The target was an Impact N-terminal domain-containing protein from Pyramidobacter, possibly just one domain of it. Its site comprised the edge of a β-sheet, the adjoining acidic loops and nearby helices.

Target sequence: MALDRPCRRPAAPAVYSFKEKRSEFIAALFPAAAGDEARATLESVRKEHHGAAHNCPAWRAGYPDVEEFCSDDGEPGGTAGRPILGALQKAGLFNAVLVVTRYFGGVKLGVRGLIDAYGAAAAGVIERAGVETALPFKELELRCGYEHLAALSRAVKSAGVAENRLRTAYGTDITLTLLVAPALEERLRSLLDSYEGRQLLAAPPLWGKSYVLVAENQAGGS

The starting design was a 65-residue minibinder: MKELIFEMDFGVKMKLYKEDGKYIFEIKNNTFIFKAEKFEGMDDEEIFLEVLRKSFKVLLRANKQ

Computed backbone of the complex, before any changes:
């Protein structure tokens, strides 16, 4: 399943540019966790480069429930967006938005030339950005009385939850917030659904609906 | 293998395809791609409406300063 695979994402934002037949191609690559973030980034790039002939985006965001988008932004159909998206796909790169801005230089490149230029711009910035991996963790909220905190903490740690993935909040009762690695999810569900587990809780466990990506060097073994 | 699901022309042509476990929605020179398992249990009409909703959130601009 895709849920057990690390997410390959940009290690850092990057910019890469070159000229081809007097046109300038400026590729910018940014991390983007979801489509809304990718769209906001695209709008920022378009504002920065409002005088450019084209600002052509592609993104792959929302890992592991990835949604993809690309646009030619006024270039001939299929000549910009698809080559950029193709470069992201070839690299296996997720949670990334890539925008290639073109300033027209007065010499036409033709359809094949555009495909090659947009693809090369995208590939170049991907190489420059570097790749990091992240694991899709789930947030889990547990509630317990003060008398059960020690036992509950021991139980979740014994199941494999690292100390740095558990946060405690003190109020009317205790709220424990856990980041649960994919490999631990089934074990924790079994523990918390058991008779003994339920006796420790003040409310049913609340599992997050989406994933939190945790860099692999921070996931418990860097 | 492509399977055409829906095609409509309201002055702007829209096409929805299913290919290789994905739904591909094309509108003008924009392409949106979704994993097919996100739509399990939906009929073709429900899938199209959900794809349209998601895609237009990206395409619509806020008319703000």

All structures and outcomes here were predicted by computer, and none was measured in the lab.

Initially, the binder's fourth strand paired with the target's sheet, with backbone hydrogen bonds from binder Thr31 and Ile33 to target Cys70 and Glu68. The binder's helix set Val58 against target Arg39, Trp59 and Phe69.

## Candidate 1: Asn29Gln

Asn29Gln, in the loop before the binder's fourth strand, left predicted binding about the same. Glutamine kept the backbone hydrogen bond with target Asp72 and added bonds to the backbone of Gly74 and Glu75. These brought no evident benefit, and the starting design remained the running best.

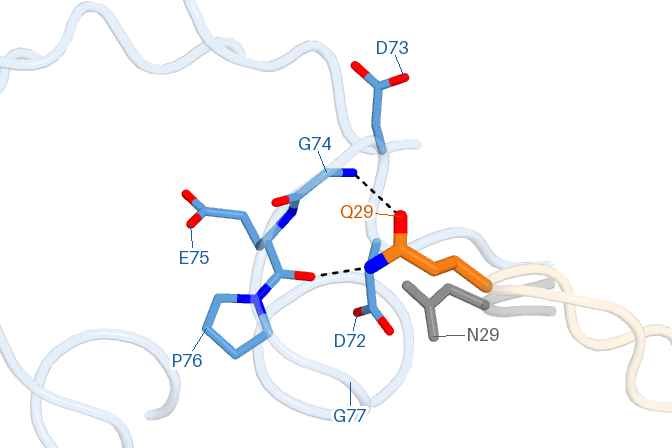
Asn29Gln near target Asp72, Gly74 and Glu75, with the old side chain gray, the new one orange and target residues blue. Dashes in these pictures mark polar contacts in a single prediction; the description keeps to bonds found in a majority of the models.

## Candidate 2: Leu60Thr

Leu60Thr, in the binder's helix, also made little predicted difference and was not kept. Neither leucine nor the smaller, more polar threonine was in regular contact with the target.

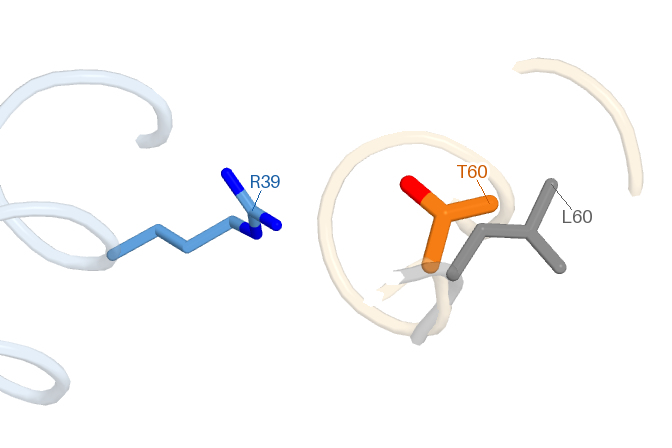
Leu60Thr, shown with target Arg39.

## Candidate 3: Lys22Gln

Lys22Gln, on the binder's third strand, was predicted to weaken binding and was dropped. Both side chains only grazed target Glu68, so the contacts offer little explanation, though lysine's positive charge may have helped near this acidic surface.

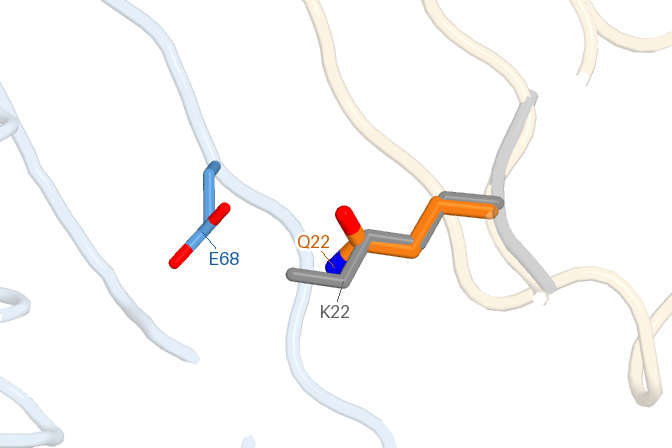
Lys22Gln beside target Glu68.

## Candidate 4: Asn29Asp + Arg61Leu

Asn29Asp + Arg61Leu gave a predicted gain and became the running best. Binder Asp29 kept the backbone bond with target Asp72, added hydrogen bonds to Ser71 and Gly74, and rested against Asp73. On the binder's helix, Arg61 had lacked a lasting partner, whereas leucine met target Leu42 and Glu43, plausibly covering nonpolar surface. Either substitution, or both, could have been responsible.

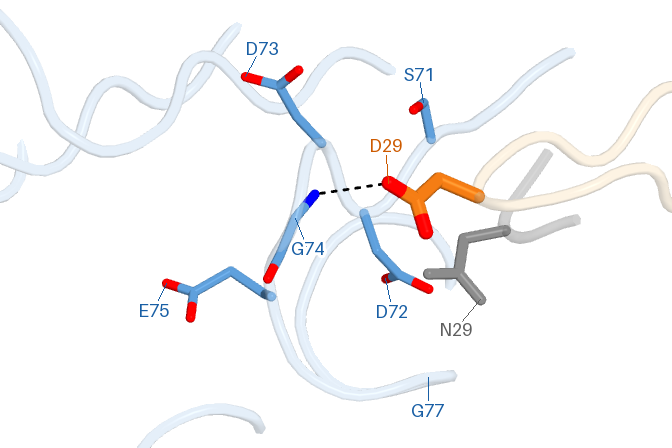
Asn29Asp beside target Ser71, Asp72, Asp73 and Gly74.

## Candidate 5: Asp29Ala

Asp29Ala was predicted to weaken binding sharply relative to the new running best. The binder could no longer be placed reliably on the target. Alanine has no polar side chain, which suggests that aspartate's had helped secure the binder's loop against target Ser71 through Gly74.

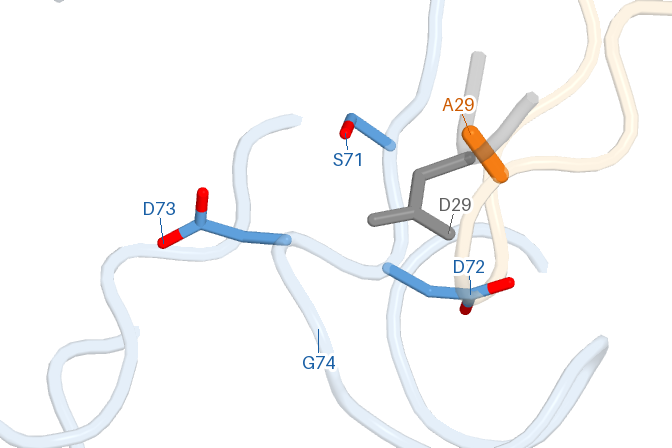
Asp29Ala overlaid on the earlier design's pose, near target Ser71 through Gly74.

## Candidate 6: Ile33Met

Ile33Met brought a large predicted loss and left no dependable model of the complex. Isoleucine had paired with and leaned on target Glu68. Its β-branched shape favors strands, so flexible methionine may have supported that pairing less well.

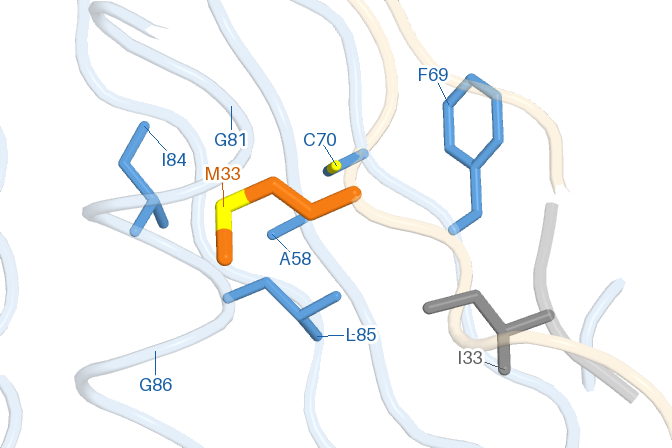
Ile33Met superimposed on the earlier design's pose, near target Phe69, Cys70 and Leu85.

## Candidate 7: Phe34Lys + Lys38His

Phe34Lys + Lys38His was predicted to weaken binding greatly. Binder Phe34, on the pairing strand, had lain against target Glu67, while Lys38, in the following loop, had formed a salt bridge with it. Removing the ring and swapping that lysine for mostly neutral histidine could both have hurt, but the new placement was too uncertain to interpret.

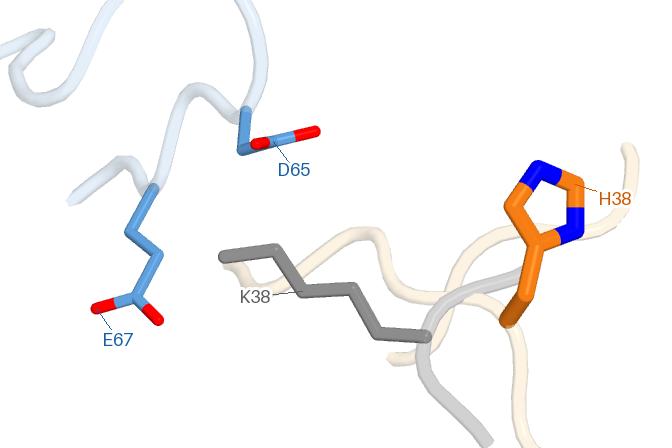
Lys38His overlaid on the earlier design's pose, with target Asp65 and Glu67.

## Candidate 8: Ile33Phe

Ile33Phe produced a predicted loss. Phenylalanine retained the contacts with target Glu68 and also reached Cys70, Arg82 and Leu85. However, binder Thr31 stopped packing against target Cys70, and binder Lys38 let go of target Asp65. As with methionine, a side chain without β-branching may have suited this strand less well.

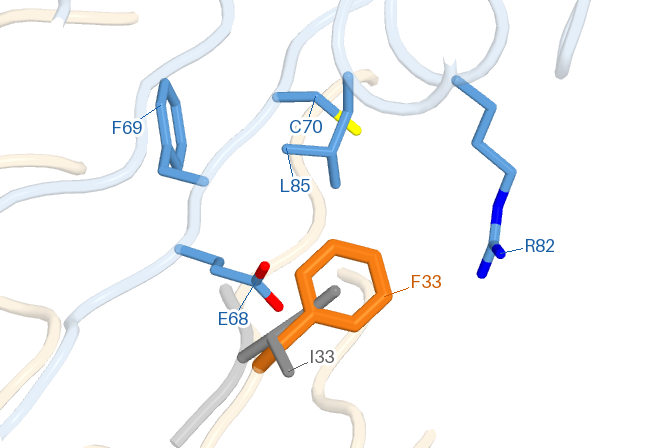
Ile33Phe among target Glu68, Cys70, Arg82 and Leu85.

## Candidate 9: Val58Asp + Gln65Trp

Val58Asp + Gln65Trp was predicted to weaken binding. Binder Asp58 gained a salt bridge with target Arg39 but gave up valine's contacts with Trp59 and Phe69. At the binder's tip, tryptophan lost glutamine's contact with target Arg46. A charge is probably a poor match for that aromatic patch, though neither substitution was tried alone.

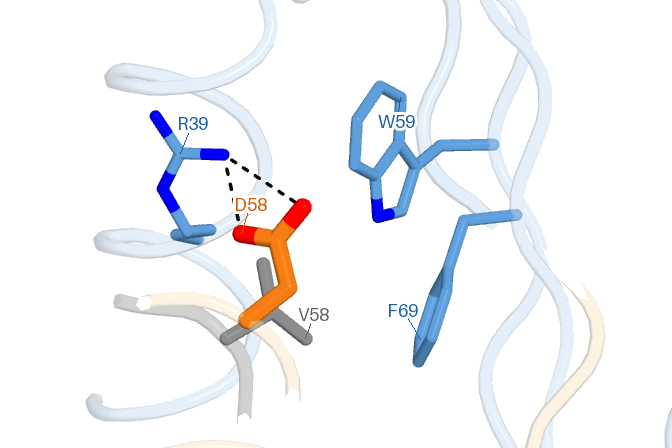
Val58Asp facing target Arg39, Trp59 and Phe69.

## Candidate 10: Glu26Trp + Phe34Arg

With Glu26Trp + Phe34Arg, the predicted loss was large. Tryptophan, on the binder's third strand, removed a salt bridge to target Arg82. Binder Arg34 formed one with target Glu67, where phenylalanine had packed, but binder Lys38 and Lys54 both lost theirs. Arginine may simply have displaced the glutamate's existing partners.

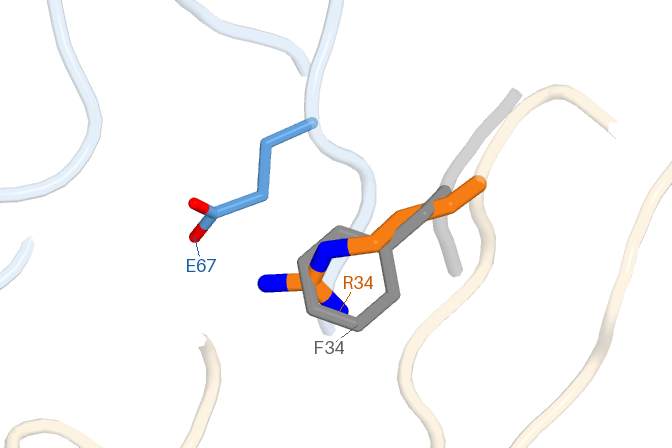
Phe34Arg beside target Glu67.

## Candidate 11: Asp29Thr + Leu61His

Asp29Thr + Leu61His was predicted to weaken binding severely. Binder Thr29 left the target's loop for a backbone hydrogen bond to target Arg82, and binder His61 touched target Leu42 and Phe69 instead of Leu42 and Glu43. The whole binder shifted, with its Thr31 now bonding to target Asp72, which suggests a less favorable strand alignment.

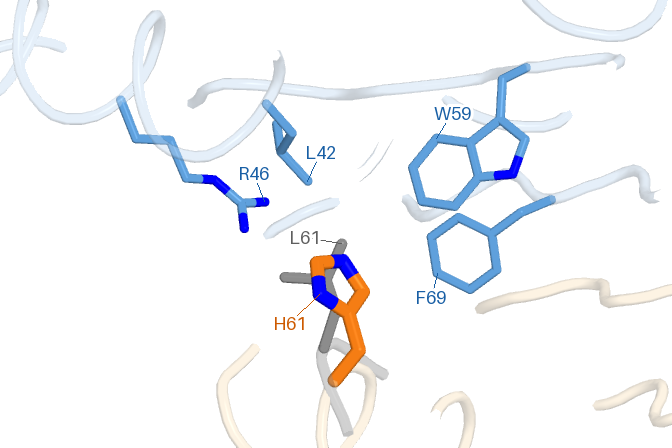
Leu61His near target Leu42 and Phe69, with the old binder superimposed on the new pose.

## Candidate 12: Asp29Pro + Asn30Ala

Asp29Pro + Asn30Ala led to a steep predicted loss. Proline preserved the backbone bonds to target Ser71 and Asp72 but lost the bond to Gly74. Alanine still touched target Phe69 but could not replace asparagine's hydrogen bond to Ser71. The missing polar contacts, or proline's rigidity, may account for the result.

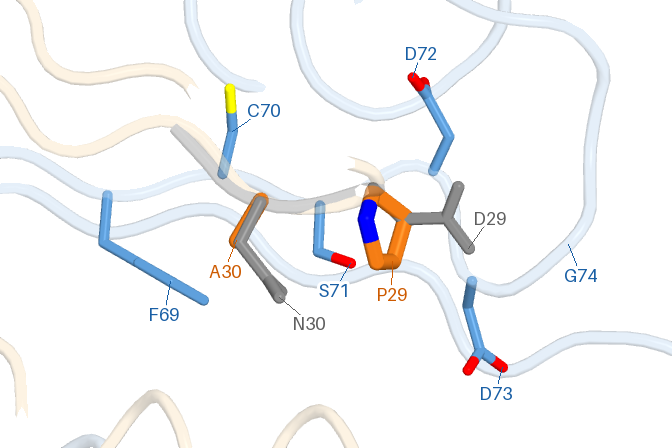
Asp29Pro + Asn30Ala along target Phe69 through Gly74.

## Candidate 13: Thr31Glu

Thr31Glu, on the pairing strand, was predicted to weaken binding drastically. Glutamate kept the backbone bond with target Cys70 but traded threonine's packing there for a salt bridge with target Arg82. The binder moved, and its Lys22 lost a salt bridge that the running best made with target Glu68. The new charge pair apparently did not offset the disturbance.

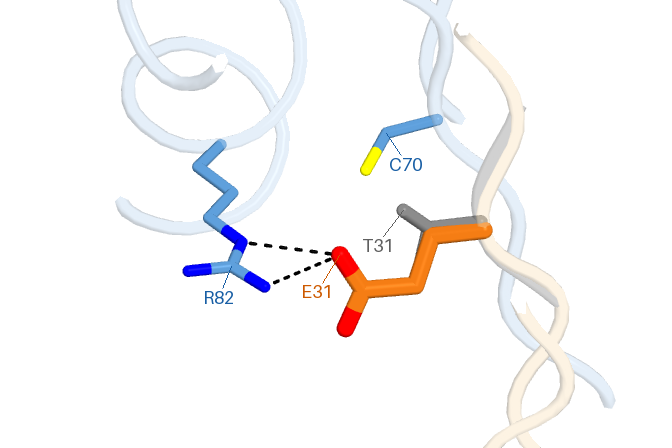
Thr31Glu with target Cys70 and Arg82.

## Candidate 14: Glu26Lys

Glu26Lys was predicted to strengthen binding, and it joined Asn29Asp + Arg61Leu in the running best. The salt bridge to target Arg82 disappeared, lysine found no stable partner, and binder Thr31 and Lys38 lost some contact too. The contacts therefore do not explain the gain, although a more positive binder might better complement the acidic site.

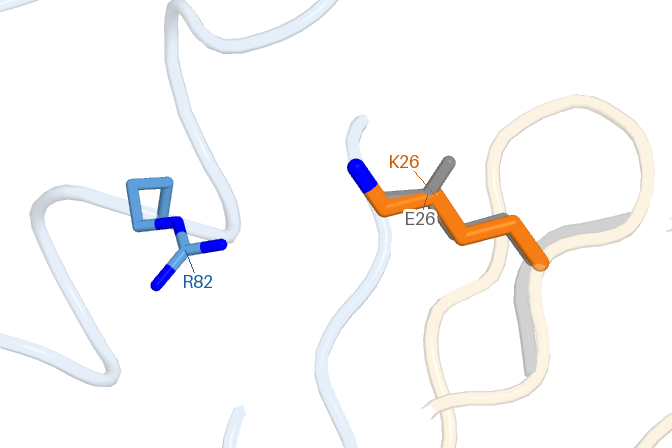
Glu26Lys, shown with target Arg82.

## Candidate 15: Phe34Gln + Lys57Ile

Phe34Gln + Lys57Ile gave a predicted loss against that running best. Glutamine stayed against target Glu67 and added hydrogen bonds to the backbone of Asp65 and Val66. In the binder's helix, isoleucine removed a positive charge close to target Arg39, but also the packing there. Other contacts went as well, including binder Val58's with target Trp59, perhaps outweighing the new bonds.

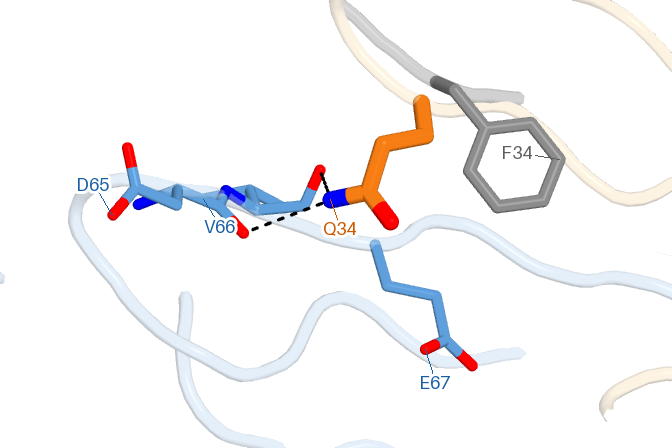
Phe34Gln beside target Asp65, Val66 and Glu67.

## Candidate 16: Ala62Met

Ala62Met, near the end of the binder's helix, delivered a predicted gain and was kept. Alanine had only brushed target Arg46, whereas methionine settled against Arg46, Pro57, Phe69 and Asp73. Its long, flexible, nonpolar side chain probably filled space that alanine had left empty.

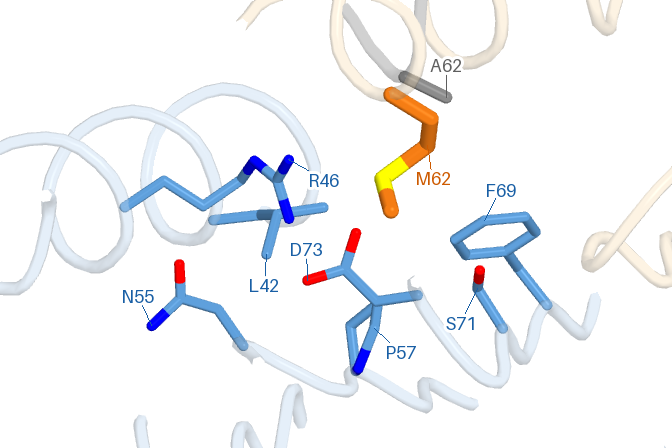
Ala62Met among target Arg46, Pro57, Phe69 and Asp73.

## What this target wants from a binder

The best design overall carried Glu26Lys + Asn29Asp + Arg61Leu + Ala62Met and was predicted to bind far more strongly than the start.

Final sequence: MKELIFEMDFGVKMKLYKEDGKYIFKIKDNTFIFKAEKFEGMDDEEIFLEVLRKSFKVLLLMNKQ

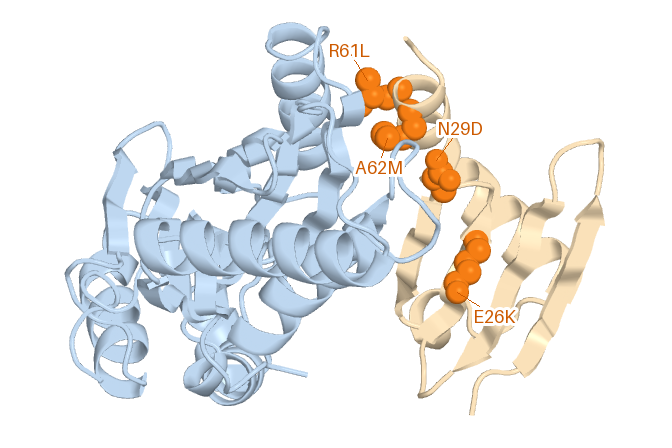
The final complex, with the target pale blue, the binder pale orange and side chains that differ from the start as orange spheres.

The predictions favored a binder strand paired with target Glu68 through Cys70, carrying β-branched Thr31 and Ile33 and aromatic Phe32 and Phe34. Just before these, short polar Asp29 and Asn30 supplied hydrogen bonds to the target's Ser71 to Gly74 stretch. On the binder's helix, nonpolar Val58, Leu61 and Met62 covered the patch around target Leu42, Pro57, Trp59 and Phe69. Lysine was favored at binder positions 22 and 26, while binder Lys38 and Lys54 ended up paired with target Asp65 and Glu67.

The predictions argued against stripping polar groups from binder positions 29 and 30 or lengthening the side chains at 31 and 33. Replacing binder Phe34 or putting a charge at 58 also looked unfavorable, though only paired substitutions tested these. A new salt bridge or hydrogen bond was seldom a good trade when it cost existing packing.